# A nanobody against a Cohaesibacter response regulatory domain

The starting design was a nanobody (VHH) modelled against a response regulatory domain-containing protein from Cohaesibacter.

Target: MTTIEPNFLIVESWYVVALELQYHVERFFGGRCRIVSSNDLDAVLLGEGAFACIICDTGPVQDLPDDFLRAIQVSKIPLVFTTSCDTFLMGVPGFETVPVLGKPYQVHDLVKAITMVMRASSVPPDSSAQQ

Starting nanobody: QVQLQESGGGLVQAGGSLRLSCAASRSISSFLLMNWYRQPPGMQRELVATITNGGLTIYADSVKGRFTISRDRARNTVYLQMNSLKPEDTGVYYCNALTAATILSPAQSYWGQGTQVTVSS

Folding the sequences together gives this model.
């Protein structure tokens, strides 16, 4: 009955971490996840699916391809970073409004961050004060 | 396209209770999350409660312990039970949903028209 397409993009090179993340995201939000290692990133990925949110590991020194980062910025797909790097906990350069979760993070904090960024993409009806 | 219709608003005395309903024109099992927002008179709209597809609930601090968000998948309806109402709870309450992507449509956000809640002192 339900036709499923990838709803979430997970960029994470540590496979066990990616699977745990997939389990939690699918459990709490439904839909499906597509997992990609940071080594296999290509900006074309963003055109292959309709993603409600991207959960992206920063890597140790921001190893993400520049064309992918630019494509994310243009797409305006809701985004959450995860990181094991202390310098990114204060924010990822060029993505200062994007929440960053330091590893190890609690599942509740992950779900809250994803919910927050997805809600922020909504256009409120009160912005049209006229009928 | 998804239509959301709120109902159950009205006038109630402080300390009273109301139950808001939000009926969806599509199965709510396809939603990633559903929210209730409110807009008090002369103020910005604010989040009240969220329920995720998996049933996790999140509440604004101002309503914790007094409001409960729930759903009935068979009726495609999300509820907001509001107890111990205060005059500060007065406002227009809006239902909001984010759909999951399908082959036929991307993830999208939908809003209801709102229902007025007025709590008299």

Residues are numbered sequentially along each chain, without an antibody scheme. The nanobody's CDR2 lay against target F28 and F29, while CDR1 and CDR2 reached the target helix bearing T115, M118 and R119. CDR3 spanned the target's N-terminus, A52 and S122, and framework residues covered the target's V123 to P125.

Every structure and outcome here came from computational prediction, with no assay behind it.

## G54N/L56I/A101L

In CDR2, G54 hydrogen-bonded to the backbone of target F28, and L56 packed against F28 and V111. In CDR3, A101 touched target N7 and A50. Carrying these replacements, the binder was greatly impaired in predicted binding relative to the start. No reliable pose emerged. The CDR2 turn may need glycine's backbone freedom, though any of the replacements could have been responsible.

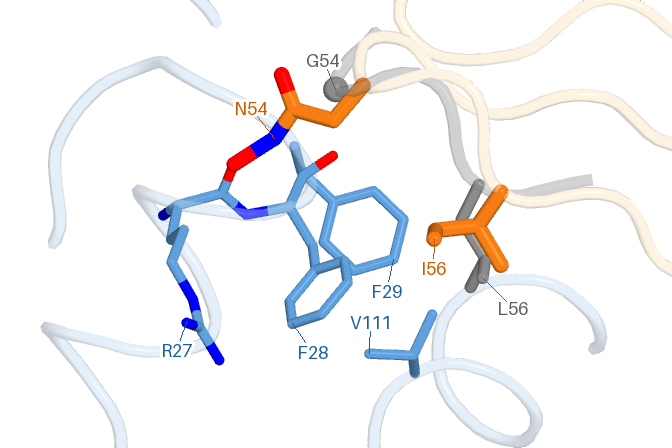
G54N/L56I near target F28, F29 and V111, with old side chains gray, new ones orange and target residues blue. Here and below, any dashes link polar atoms that lie close in one sampled model; the text follows the consensus of the predictions, so the two can differ.

## S105R/A107L

In CDR3, S105 had no lasting contact and A107 rested on target A52. The predicted verdict was improved binding, and this variant became the current lead. The pose shifted: L107 reached target M118 and S122 as well, and both it and binder S109 formed backbone hydrogen bonds with target V123. Binder A101 lost its bond to target N7. Since R105 made no steady contact, better hydrophobic filling at 107 was the likelier cause.

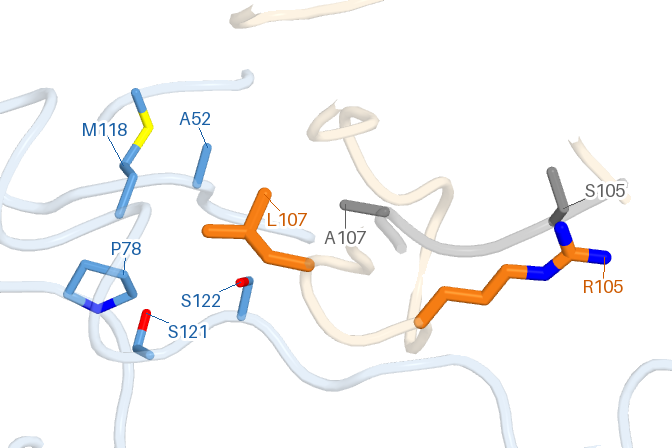
S105R/A107L near target A52, M118 and S122, with the old binder overlaid on the new pose.

## L56K/T102E/S109F

Binder L56 lay against target F28, H108 and V111, T102 grazed target A50, and S109 bonded to V123. In predicted binding, the current lead held a large advantage over this variant. The pose moved, with F109 against target M118, S121 and S122 but without its backbone bond. K56 lost H108, and E102 found no partner. The bulky ring may have displaced binder L107, which left M118.

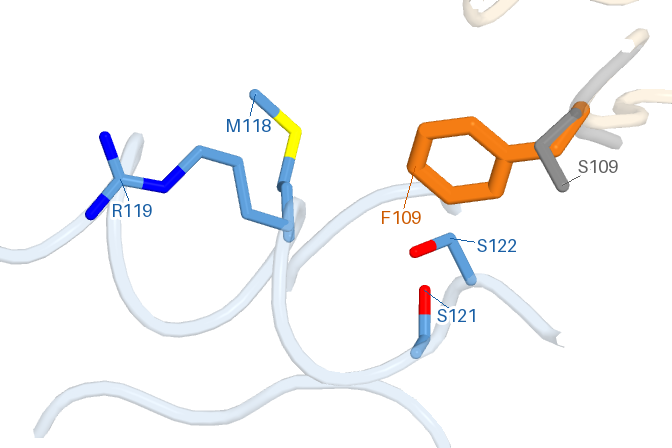
S109F near target M118, S121 and S122, with the old binder overlaid on the new pose.

## I103V/S109T/Y110I

In CDR3, I103 brushed target A50, S109 bonded to V123, and Y110 packed on P125. With these replacements, the binder was predicted to bind less well than the current lead. V103 changed little, T109 traded the backbone bond for a hydrogen bond to target S122, and I110 lost P125. Both losses probably loosened the hold on the target's C-terminal segment.

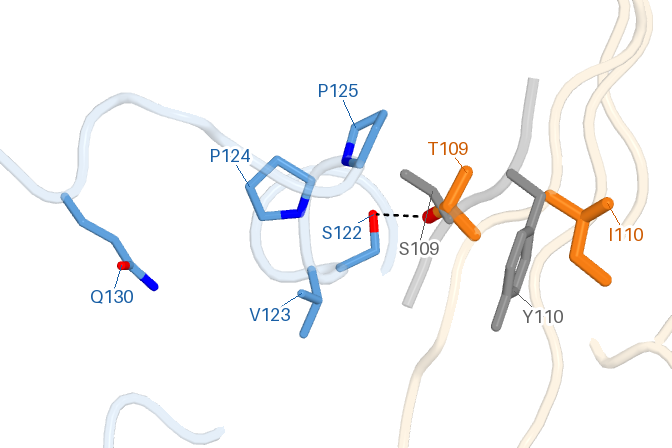
S109T/Y110I beside target S122, V123 and P125.

## G54L/L107I

Binder G54 bonded to target F28, while L107 sat among A52, M118 and S122 and bonded to V123. Modelled binding was much worse than for the current lead, and no pose could be trusted. Position 54 was again suspect, although isoleucine's different shape at 107 could not be excluded.

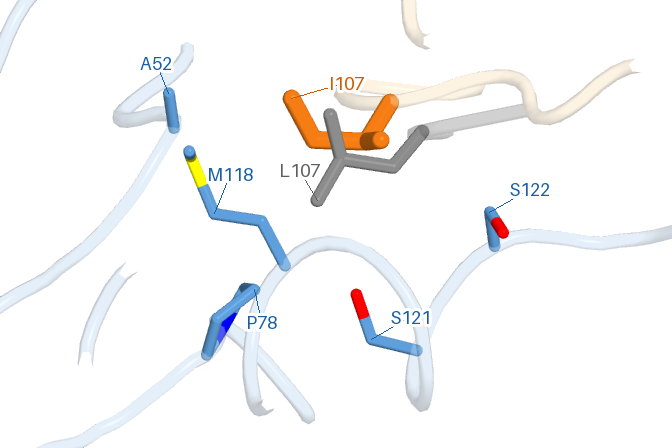
L107I near target A52, M118 and S122.

## N35S/I103T/S109D

N35 in CDR1 only skimmed target R119, binder I103 brushed A50, and S109 held V123. The predicted comparison went to the current lead. S35 lost contact and T103 stayed marginal. D109 gained a salt bridge to target R119 and a hydrogen bond to S122, but gave up V123, and binder T50 lost its bond to R119. The charge pair apparently did not repay what was lost.

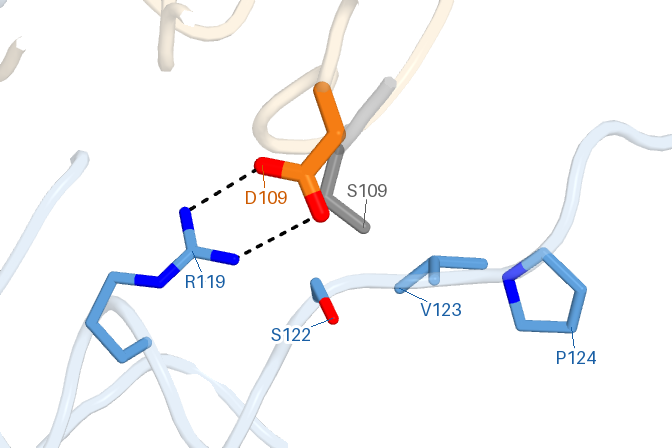
S109D near target R119, S122 and V123.

## I103A/L107V/Q108I

In CDR3, I103 scarcely met target A50, L107 occupied the A52/M118/S122 patch, and Q108 lay on P125. Carrying these replacements, the binder improved in predicted binding and became the current lead. A103 had no steady contact, V107 kept all of leucine's partners, and I108 remained on P125. Binder R105 now reached target V123, and L32 reached M118. Isoleucine may suit proline's nonpolar ring better than glutamine does, but no replacement was tested alone.

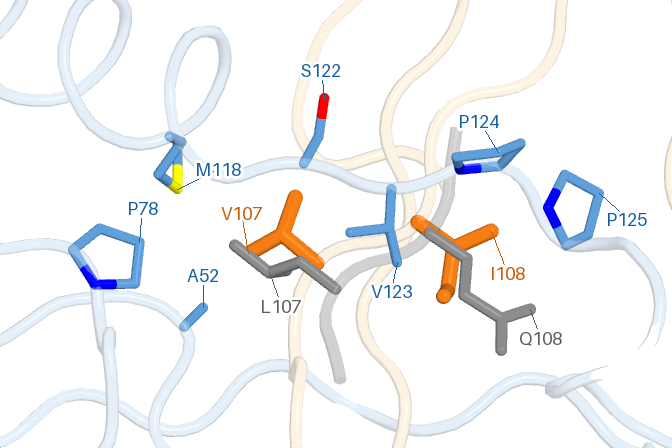
L107V/Q108I near target A52, M118, S122 and P125.

## R26L/S30M/Y110F

In CDR1, R26 and S30 lightly touched the target's N-terminus, while binder Y110 packed on P125. Predicted binding held about steady, and the current lead was kept. L26 and M30 made no lasting contacts, and F110 stayed on P125, suggesting that tyrosine's hydroxyl contributed little.

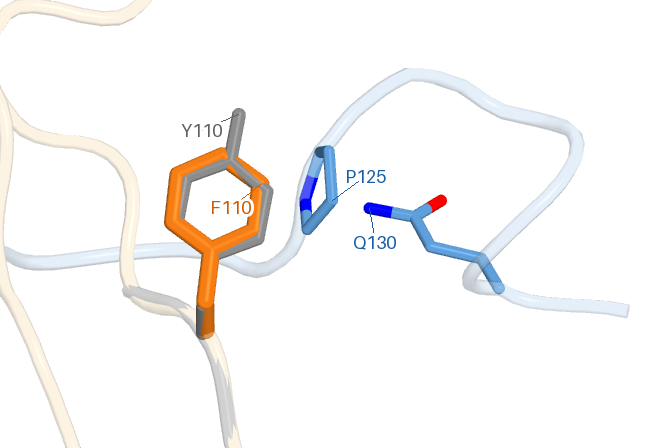
Y110F beside target P125 and Q130.

## G54I/L98Q/V107I

Binder G54 bonded to target F28, L98 in CDR3 packed against M118 and R119, and V107 covered A52, M118 and S122. The prediction favored the current lead by a wide margin. The variant had no dependable pose. Losing glycine, putting an amide against methionine or reshaping 107 could each have contributed.

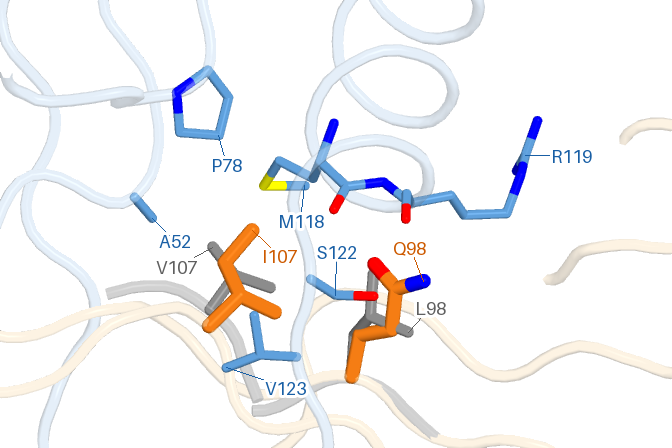
L98Q/V107I near target A52, M118 and R119, with the variant overlaid on the earlier design's pose.

## N35Y/L56Q

Binder N35 was at the edge of target R119, and L56 covered F28, H108 and V111. With this pair, expected binding fell far below that of the current lead, and the model could not place the binder with confidence. Tyrosine may have crowded R119, or glutamine may have matched leucine's largely nonpolar site poorly.

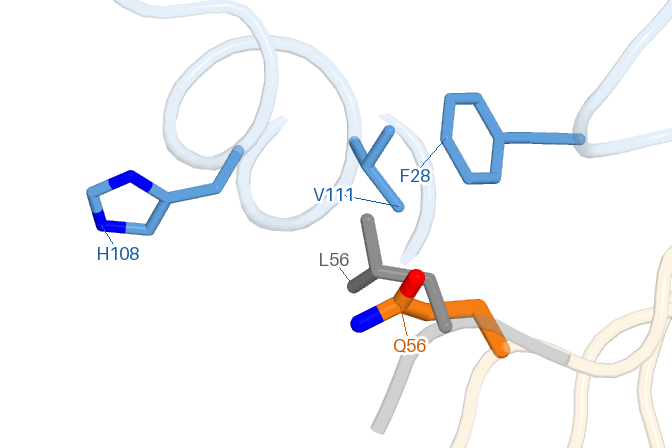
L56Q near target F28, H108 and V111.

## N53K/A101G/P106N

N53 in CDR2 bonded to the backbone of target F28 and packed on F29. In CDR3, A101 grazed target I4 and A50, and P106 rested on I77. The computed verdict was improved binding, making this the current lead. K53 and G101 kept the earlier contacts. N106 packed on target F51 and hydrogen-bonded to its backbone, while binder N35 gained a bond to R119. Asparagine's amide, which can donate hydrogen bonds as proline cannot, plausibly helped, though its effect was not isolated.

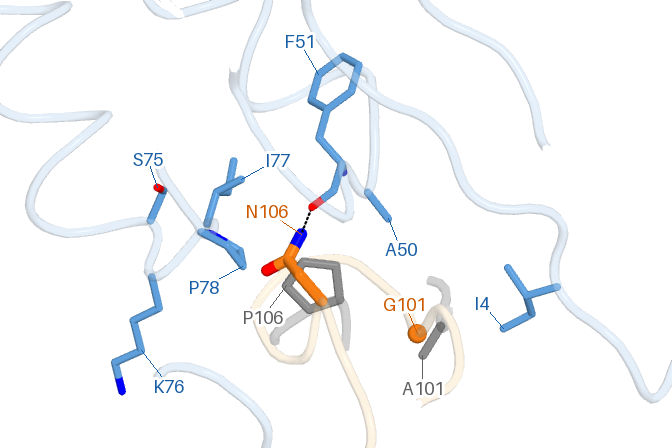
A101G/P106N near target I4, A50, F51 and I77.

## R26K/L32G/Y110N

Binder R26 bonded to the backbone of target T2, L32 packed on P6 and M118, and Y110 lay on P125. The advantage in predicted binding stayed with the current lead. K26 lost contact, G32 barely reached the target, and N110 only grazed P125. The bonds from binder N35 and N106 also disappeared. Lost nonpolar packing probably outweighed a new salt bridge between binder K53 and target E5.

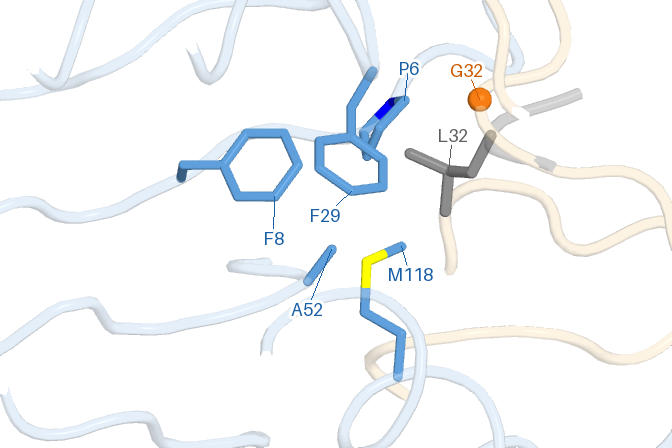
L32G near target P6, F29 and M118.

## T50D/R105K/Y110R

T50 in CDR2 hydrogen-bonded to target R119, binder R105 held V123 and the P124 backbone, and Y110 packed on P125. Carrying these replacements, the binder was weaker than the current lead in the prediction. D50 formed a salt bridge with R119, K105 added one with target D126, and R110 stayed on P125, while binder N35 lost its bond to R119. The contacts did not readily explain the decline, although the cost of stripping water from charges can cancel their attraction.

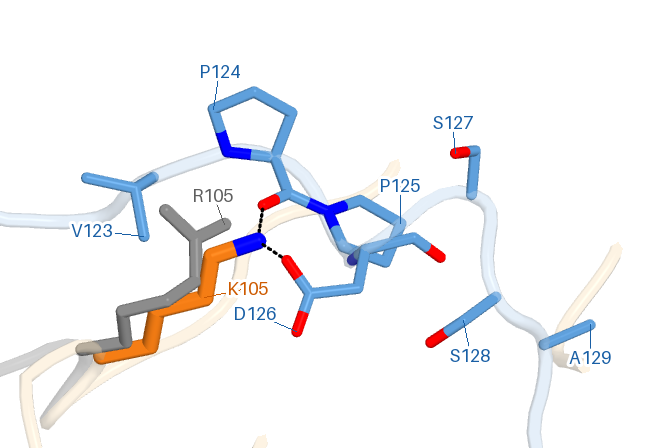
R105K beside target V123, P124 and D126.

## L33F/T52V/I58D

L33 in CDR1 touched target T115. In CDR2, T52 bonded to the F28 backbone and packed on F29, and I58 lay against K112. Predicted binding was essentially unchanged, so the current lead remained. F33 extended to target M118 and R119, V52 exchanged its hydrogen bond for packing on F28 and V111, and D58 bonded to H108 and paired with K112. Gains and losses may have balanced.

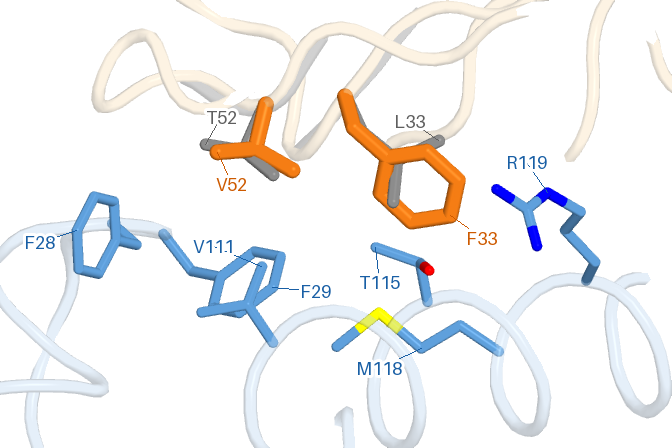
L33F/T52V near target F28, F29, T115 and M118.

## L33S/G54D

Binder L33 packed on target T115, and G54 bonded to F28. The modelled comparison strongly favored the current lead, and no credible pose was found. Serine offered less nonpolar surface, but the result also matched every earlier replacement of G54.

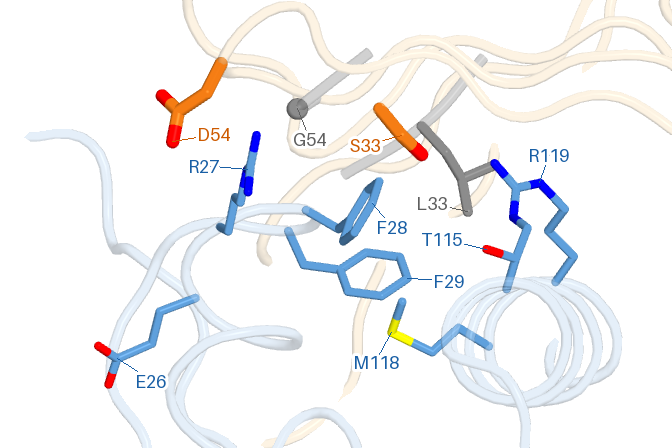
L33S/G54D near target F28, F29 and T115.

## What the target wants from a binder

The best design carried N53K/A101G/I103A/S105R/P106N/A107V/Q108I. It had a confidently modelled interface and far better predicted binding than the start.

Best design: QVQLQESGGGLVQAGGSLRLSCAASRSISSFLLMNWYRQPPGMQRELVATITKGGLTIYADSVKGRFTISRDRARNTVYLQMNSLKPEDTGVYYCNALTAGTALRNVISYWGQGTQVTVSS

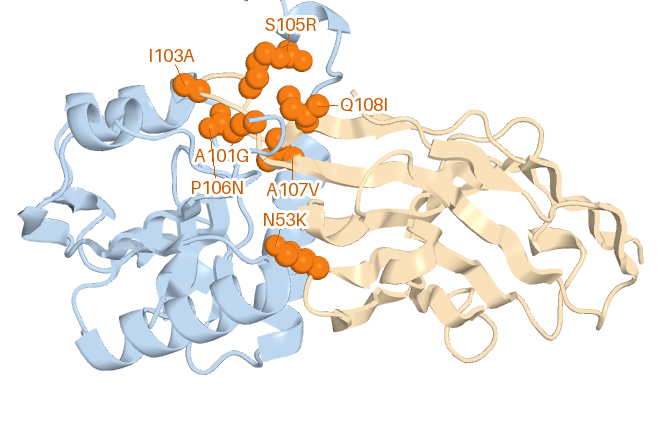
The whole final complex, with the target pale blue, the binder pale orange and side chains that differ from the start as orange spheres.

The predictions favored a CDR2 held against target F28 and F29, with backbone bonds from binder 53 and 54, glycine at 54 and leucine at 56. Every variant lacking that glycine lost its pose, and every one lacking that leucine fared far worse, although other replacements always accompanied them. Along the target's T115 to R119 helix, they favored nonpolar side chains at binder 32, 33 and 98, and small neutral hydrogen-bonding partners for R119 at 35 and 50.

In CDR3, they favored valine or leucine at 107 against target A52, M118 and S122, and serine at 109, with both backbones bonded to V123. The best design also had asparagine at 106 against target F51, arginine at 105 along V123 and P124, and isoleucine at 108 on P125, where tyrosine or phenylalanine at 110 completed the packing.

The predictions argued against replacing binder G54, L56 or S109, stripping the side chain from 32, or giving up the aromatic ring at 110. Isoleucine at 107 remained uncertain because it appeared only alongside replacements of G54. No variant that added a salt bridge improved predicted binding, so nonpolar fit and backbone hydrogen bonds appeared the better guides for this surface.